# Nanobody swaps against a clostridial A/B barrel protein

An aspartate on a helix sat at the centre of this site, among small polar and nonpolar side chains and near two glutamates. It belonged to the target, a stress-response A/B barrel domain-containing protein from Clostridia, and the binder was a nanobody. All structures and binding effects here were inferred by computation, and none was observed.

Target sequence: MTHHIIVKFLDTVSNKEELISQIDVLFSHATEIPGIQHVQTFSSCIDRANRYDLMIKMVFEPEILNVWDSSELHKKWKDDFGKYLAAKTIFDC

Starting nanobody: QVQLQESGGGLVQAGGSLRLSCAASGRTSSIYAMGWFRQAPGTEREFVAAINWQHGRTYYADSVKGRFTISIDKAKNTVYLQMNSLKPEDTAVYYCAANVYGNGIRGYDYWGQGTQVTVSS

This is the structural model for those sequences.
């Protein structure tokens, strides 16, 4: 399956590109987790209403979702970056 | 340990160009990202640009987009900052930085000593 984390940053974030670069570094480690086959980050390219800022795409089988949820990387994602998010949406397909 | 050495700073007239270089040495195989930051006297250090070392994706502060370009030469362990259309507000000490710890998510672990860029009007 393909797991998508789609986020909108708080309007108070002044260094959005720096923040995205740090998230990209974090998720570059995701393929070190057994069962995560691919990871890629996508910056939003259109600055208009109803757009989020960043999408993180990960490829893994559905049973790996629990491994991801309990991983140290997932904990770091929430602990270090959660405070910058106005919204977060998950899409699995 | 990673050591970073900047070069290429100097005095340039507004509208001019400079190319900064940052050579990395030591345990460079553990570098995940490199970036450029700048600081003018009496101000906070500000992000300029970054590049992911694995896949080459680049990031820029809004104030420099379209004027500055970050690039790498992995064979030389060197990151570059091409600065075009320079303005007096670009005057600062420019620092090269490296993110080398897999567990560290809060920015850069190693820093160069800085190189002065002065843009005269």
């Amino acid at each position: 399956m393909t797991h998508h984390i789609i986020v909108k940053f708080l309007d108070t974030v002044s260094n959005k590109e720096e923040l995205i670069s740090q998230i990209d570094v974090l998720f570059s480690h995701a393929t070190e987790i057994p069962g995560i086959q691919h990871v890629q980050t996508f910056s939003s390219c259109i600055d208009r209403a109803n757009r989020y800022d960043l999408m993180i795409k990960m490829v893994f089988e559905p049973e790996i979702l629990n491994v991801w949820d309990s991983s140290e990387l997932h904990k770091k994602w929430k602990d270090d970056f959660g405070k910058y998010l106005a919204a977060k949406t998950i899409f699995d397909c | 340990q990673v050591q970073l050495q900047e070069s290429g700073g100097g005095l340039v007239q507004a509208g001019g160009s400079l190319r900064l270089s940052c050579a990395a040495s030591g345990r460079t195989s553990s570098i995940y990202a490199m970036g450029w930051f700048r600081q003018a006297p009496g101000t906070e250090r500000e992000f300029v640009a970054a590049i992911n070392w694995q896949h080459g994706r680049t990031y820029y502060a809004d104030s420099v987009k379209g004027r500055f370009t970050i690039s790498i030469d992995k064979a030389k362990n060197t990151v570059y900052l091409q600065m075009n259309s320079l303005k007096p507000e670009d005057t600062a000490v420019y620092y090269c930085a490296a993110n080398v710890y897999g567990n560290g998510i809060r920015g850069y672990d190693y820093w160069g000593q800085g190189t002065q860029v002065t843009v005269s009007s």

Numbering is sequential along each chain rather than by an antibody scheme. Each step was made on the best design so far, called the baseline.

## Valine in place of Asn52, leucines in place of Arg57 and Tyr59

In the binder's CDR2, Asn52 hydrogen-bonded to target Asp24 and Ser28, and Arg57 to target Thr41. Tyr59 lay against target Glu17, Ile20 and Ser21 and bonded to Asp24. The swaps were expected to lower affinity sharply, and no reliable pose emerged. Nonpolar side chains could not supply those bonds, though no single swap could be blamed.

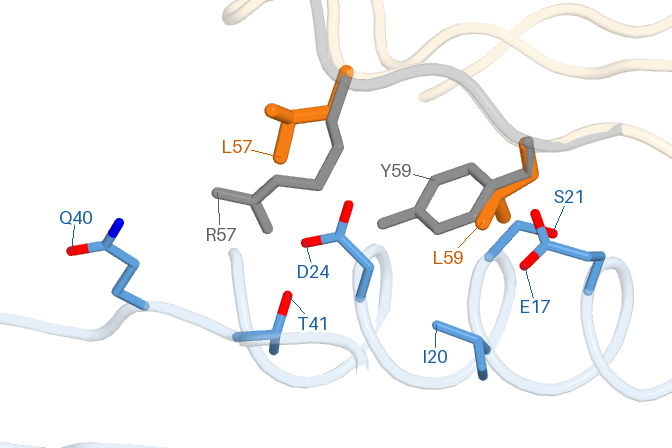
Leucines at binder positions 57 and 59, overlaid on the baseline pose near Asp24 and Thr41, with old side chains gray, new ones orange and target residues blue. Only one of the repeated predictions is pictured each time, with dashes for its possible hydrogen bonds; the text counts only contacts that most of the models share.

## Arginine in place of His55

His55, also in CDR2, hydrogen-bonded to target Asp24. With arginine, the modelled interface was plausibly less stable, and the pose was uncertain. Despite its complementary charge, arginine may have been too long for this spot.

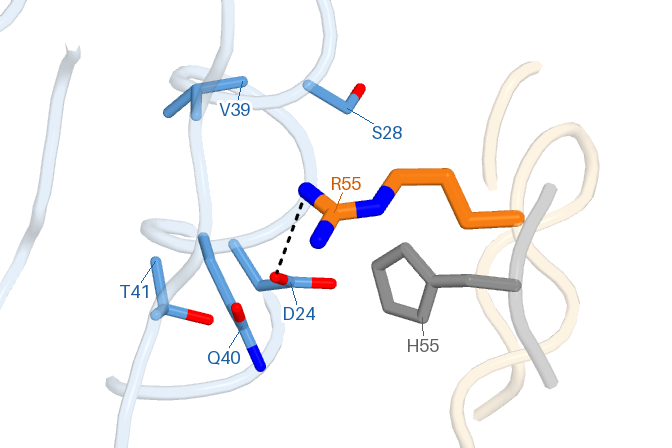
Arginine at binder position 55, near target Asp24 and Ser28.

## Aspartate in place of Tyr32

Tyr32, in CDR1, rested on target Val25 and His29. Aspartate improved predicted binding and entered the baseline. It kept both contacts and added a hydrogen bond to His29, which probably outweighed the binder's Ile105 losing touch with target Phe81.

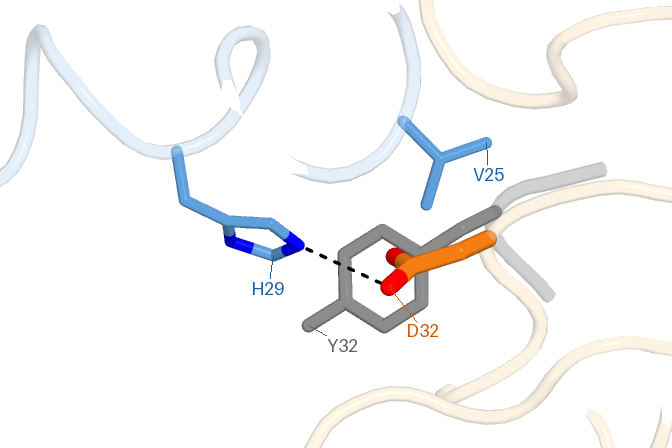
Aspartate at binder position 32, with target Val25 and His29.

## Proline in place of Arg57

In the new baseline, Arg57 only grazed target Asp24 and Thr41. Predicted affinity with proline stood far below the baseline's, with no dependable pose. Such light contacts hardly explained the drop, but proline removed a positive charge and may have strained the backbone.

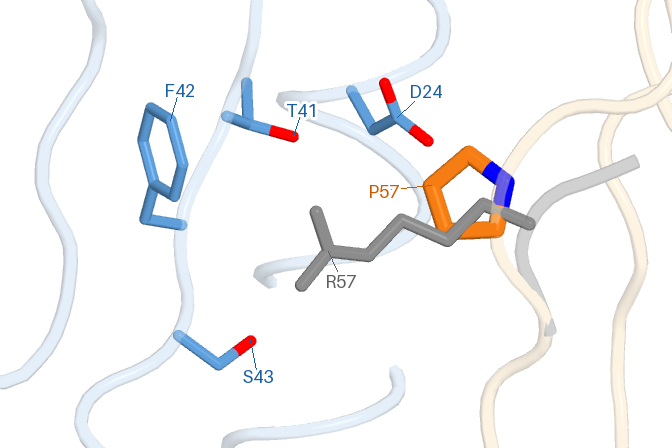
Proline at binder position 57, overlaid on the baseline pose near target Asp24 and Thr41.

## Threonine in place of Arg57, phenylalanine in place of Tyr101

Arg57 lay at the edge of target Asp24 and Thr41, while Tyr101 in CDR3 leaned on target His29. The pair was expected to lower affinity greatly, and the binder found no convincing placement. Phenylalanine kept the ring, making the lost arginine the likelier cause, although the two were not separated.

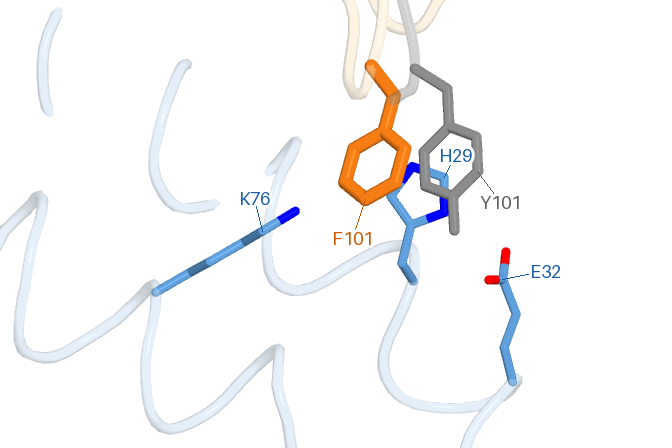
Phenylalanine at binder position 101, overlaid on the baseline pose near target His29 and Lys76.

## Histidine in place of Ile105, serine in place of Arg106

In CDR3, Ile105 had no lasting target contact, and Arg106 hydrogen-bonded to target Tyr84. The modelled interface after these swaps was plausibly more stable, and both were carried forward. His105 brushed target Asp80, while Ser106 bonded to Asp80 and nestled against it and Phe81. A small hydroxyl side chain may have let the loop sit closer, but the credit belonged to the pair.

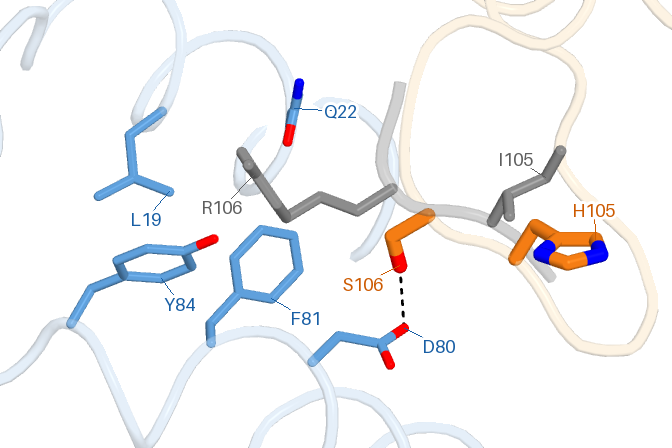
Histidine and serine at binder positions 105 and 106, near target Asp80, Phe81 and Tyr84.

## Lysine in place of Tyr59

Tyr59 covered target Glu17, Ile20 and Ser21 and bonded to Asp24. Lysine weakened predicted binding severely, leaving no trustworthy pose. Even between acidic residues, a flexible cation apparently could not replace a broad ring tipped with a hydroxyl.

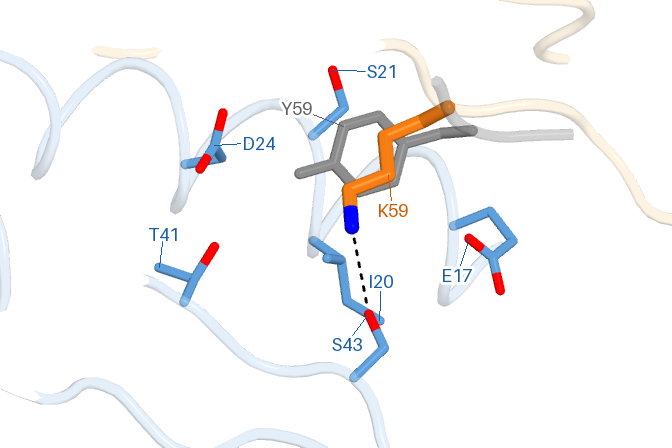
Lysine at binder position 59, near target Glu17, Ile20, Ser21 and Asp24.

## Leucine in place of Gly102

The backbone of Gly102, in CDR3, hydrogen-bonded to target Lys76. Predicted affinity with leucine stood above the baseline's, and the swap was kept. Leu102 made no persistent target contact, and the binder's Phe47 lost its contact with target Asn15, so the contacts did not explain the gain.

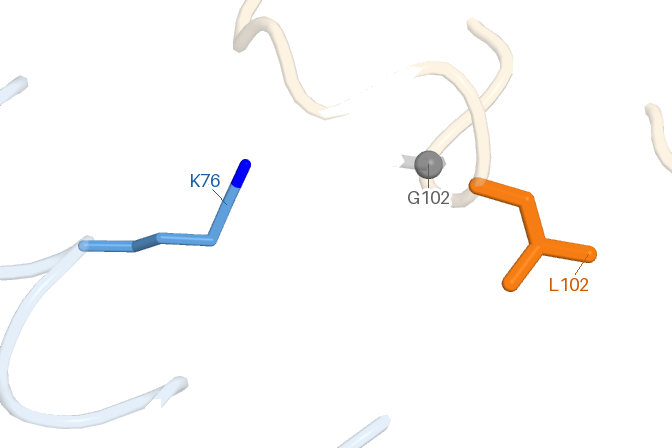
Leucine at binder position 102, with target Lys76.

## Alanine in place of Asn52, phenylalanine in place of Arg57, leucine in place of Tyr101

Asn52 bonded to target Asp24 and Ser28, and Arg57 now to target Thr41 and Ser43. Tyr101 touched target Leu26, His29 and Lys76. These swaps were expected to lower affinity steeply, and the pose was unresolved. Stripping polar groups from CDR2 probably hurt, but the shares were unknown.

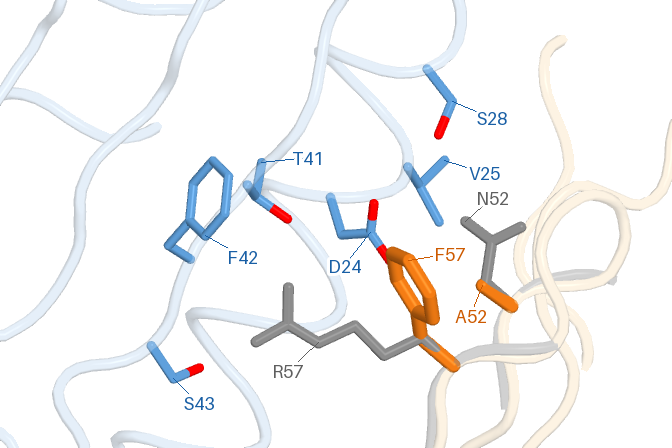
Alanine and phenylalanine at binder positions 52 and 57, overlaid on the baseline pose near target Asp24, Ser28 and Thr41.

## Alanine in place of Asp32, glutamate in place of Arg57, threonine in place of Gly104

Asp32 bonded to target His29, Arg57 to target Thr41 and Ser43, and the backbone of Gly104 in CDR3 to target Lys76. The modelled interface afterwards was plausibly far less stable, with no settled pose. Glutamate near target Asp24 could have been repelled, though the other swaps may have contributed.

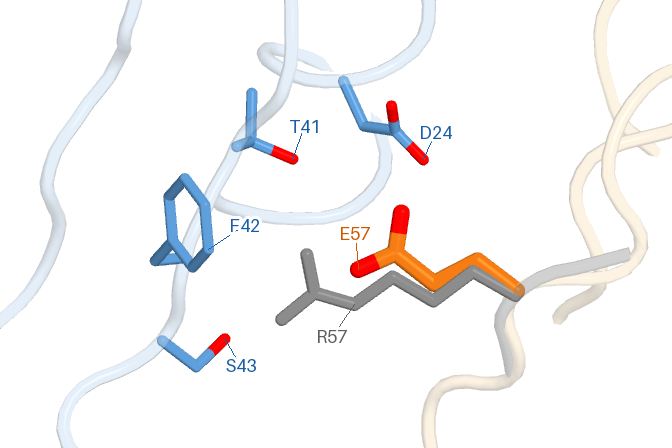
Glutamate at binder position 57, overlaid on the baseline pose near target Asp24 and Thr41.

## Valine in place of Arg57

Arg57 reached the backbone and side chain of target Thr41, as well as Ser43. Valine alone weakened predicted binding greatly and gave no credible pose. Short and nonpolar, it presumably could neither reach nor bond to that strand.

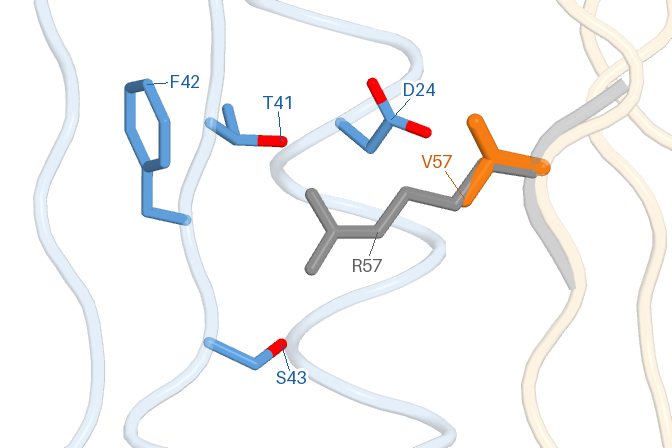
Valine at binder position 57, overlaid on the baseline pose near target Thr41 and Ser43.

## Leucine in place of Gln54, asparagine in place of His55

In CDR2, Gln54 skimmed target Ser28, and His55 bonded to target Asp24. Predicted affinity stood about level with the baseline's, and the pair was not adopted. Leu54 settled on target Ser28 and His29, and Asn55 preserved the Asp24 bond. The binder's Phe47 regained target Asn15 and its Lys65 paired with target Glu17, while its Asn99 left target Val25. Gains and losses may have cancelled.

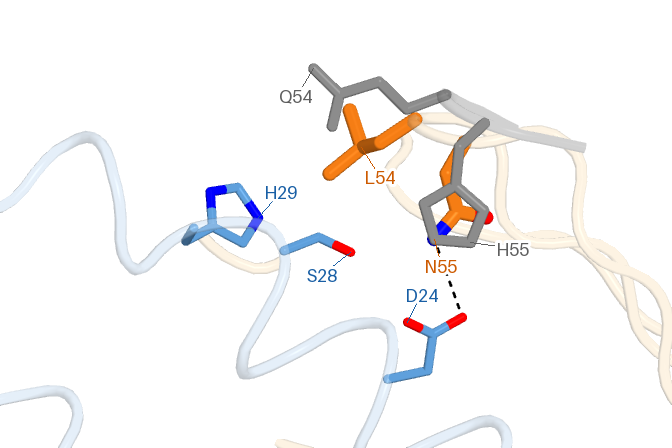
Leucine and asparagine at binder positions 54 and 55, with target Asp24, Ser28 and His29.

## Tryptophan in place of Tyr101, aspartate in place of Gly104

Tyr101 lay against target Leu26, His29 and Lys76, and the Gly104 backbone bonded to that lysine. The pair was expected to lower affinity. Trp101 touched the same residues, Asp104 held no steady contact, and the binder's Asn99 lost target Val25. The larger ring seemed to add nothing to offset the missing bond.

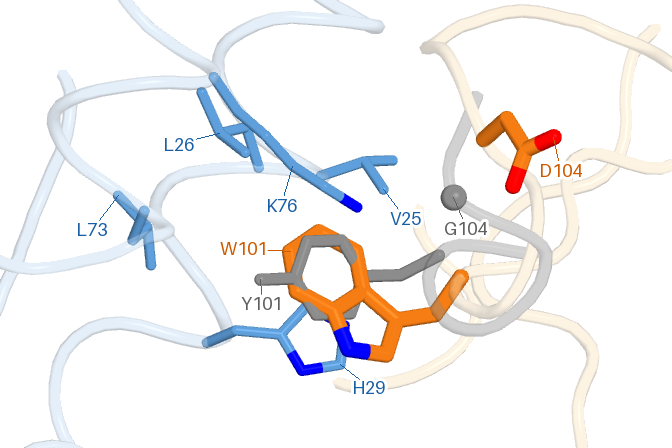
Tryptophan and aspartate at binder positions 101 and 104, near target Leu26, His29 and Lys76.

## Lysine in place of Arg57

Arg57 hydrogen-bonded to target Thr41 and Ser43. With lysine, the modelled interface was plausibly about as stable as before, and arginine stayed in the baseline. Lys57 kept only the bond to the Thr41 backbone, while the binder's Phe47 regained target Asn15. A long, positively charged donor appeared to be enough.

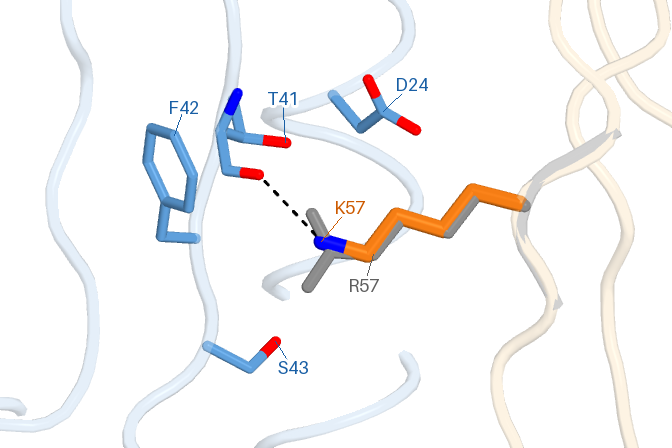
Lysine at binder position 57, near target Asp24, Thr41 and Ser43.

## Glycine in place of Tyr108

Tyr108, in CDR3, made only glancing contact with target Ser21 and Gln22. Glycine weakened predicted binding drastically, and no reliable pose remained. The contacts did not account for this, though the ring may have supported the loop's shape.

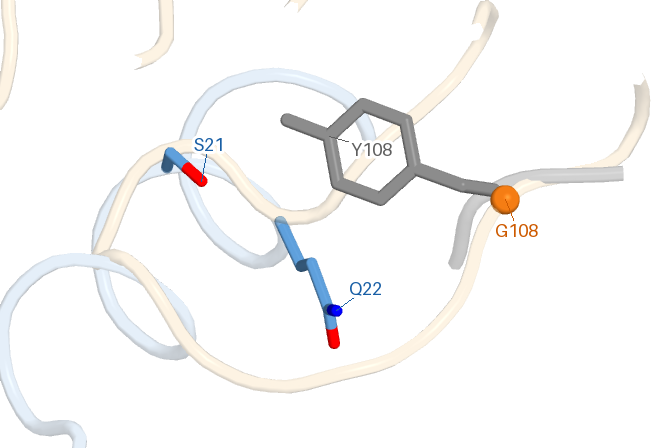
Glycine at binder position 108, overlaid on the baseline pose near target Ser21 and Gln22.

## Threonine in place of Asp32

Asp32 touched target Val25 and bonded to His29. Predicted affinity with threonine stood below the baseline's. Thr32 still met His29 but lost the bond and the Val25 contact, and the binder's Ser106 no longer packed against target Asp80. A carboxylate seemed to suit the histidine better than the hydroxyl of either threonine or tyrosine.

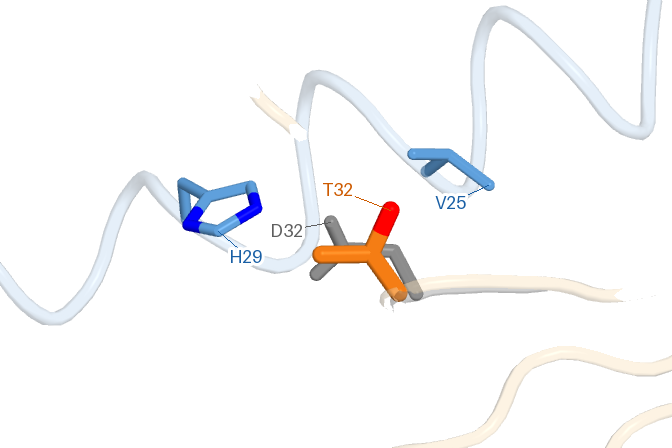
Threonine at binder position 32, with target Val25 and His29.

## Methionine in place of Arg57

Arg57 again began with its bonds to target Thr41 and Ser43. Methionine was expected to lower affinity sharply, and its pose was undetermined. Set beside lysine, this suggested that length without a charged donor was insufficient.

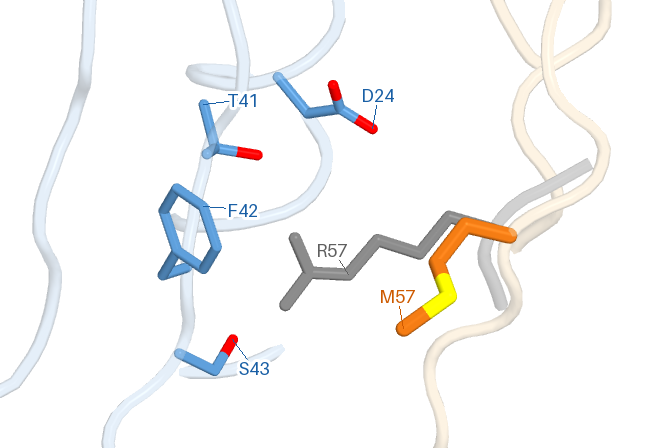
Methionine at binder position 57, overlaid on the baseline pose near target Asp24 and Thr41.

## Leucine in place of Gln54, asparagine in place of His55, glycine in place of Leu102

Gln54 barely met target Ser28, His55 bonded to target Asp24, and Leu102 had no regular target partner. The modelled interface afterwards was plausibly more stable, and all three swaps joined the baseline.

Leu54 rested on target Ser28 and His29, Asn55 bonded to both Asp24 and Ser28, and Gly102 held no steady contact. The binder's Ala33 and Asn52 gained target Val25, and its Phe47 regained Asn15. Its Tyr59, Asn99 and Tyr101 lost target Glu17, Val25 and Leu26, respectively. The CDR2 pair had been neutral alongside Leu102, so the better residue at 102 apparently depended on context.

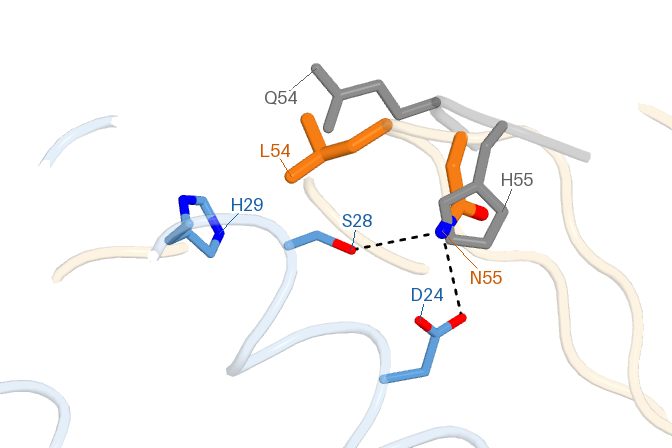
Leucine and asparagine at binder positions 54 and 55, beside target Asp24, Ser28 and His29.

## Tyrosine in place of Asn52

Asn52 bonded to target Asp24 and Ser28 and touched Val25. Tyrosine weakened predicted binding heavily, with no believable pose. The ring was probably too bulky and could not reproduce the amide's bonds.

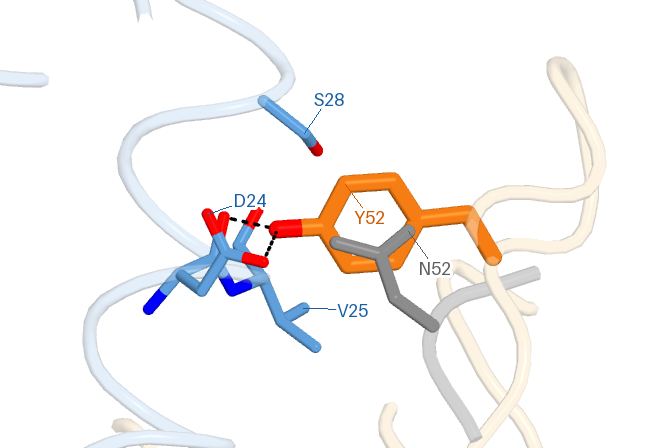
Tyrosine at binder position 52, near target Asp24, Val25 and Ser28.

## The resulting design

The best design carried Asp32, Leu54, Asn55, His105 and Ser106, with glycine restored at 102. Its predicted binding was far better than the start's, and its interface was modelled with confidence.

Final nanobody: QVQLQESGGGLVQAGGSLRLSCAASGRTSSIDAMGWFRQAPGTEREFVAAINWLNGRTYYADSVKGRFTISIDKAKNTVYLQMNSLKPEDTAVYYCAANVYGNGHSGYDYWGQGTQVTVSS

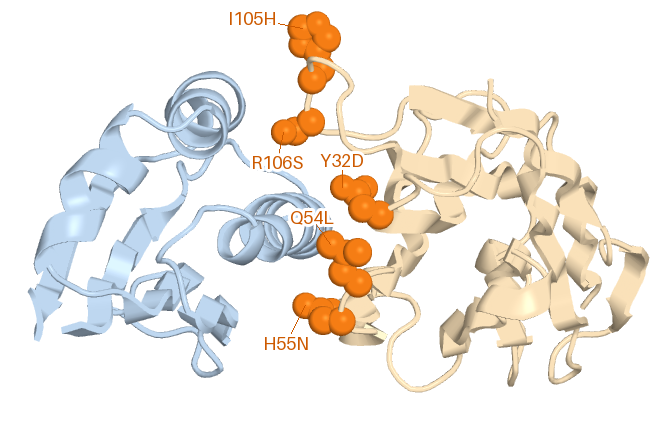
The final complex, with the target pale blue, the binder pale orange and side chains that differ from the start as orange spheres.

## What the predictions favored

The predictions favored hydrogen-bond donors from CDR2 around target Asp24 and Ser28: compact amides at binder positions 52 and 55, and tyrosine at 59, which also covered target Ile20 and Ser21. Position 57 called for a long cation. Arginine there finally bonded to target Thr41 and formed a salt bridge with Asp24, and lysine was the only tolerated substitute.

Around target Val25 and His29, the models preferred aspartate at binder position 32, with Leu54 and Tyr101 packing on the histidine. Binder Ser106, introduced with His105, suited target Asp80 and Phe81. The framework's Phe37, Phe47, Tyr60 and Lys65 covered the patch around target Glu17 and Glu18, but were never varied.

The predictions argued against uncharged or acidic residues at binder position 57, tyrosine at 52, arginine at 55, lysine at 59, threonine at 32 and glycine at 108. Positive charge alone did not satisfy this acidic site, and size and bonding geometry appeared to matter as much.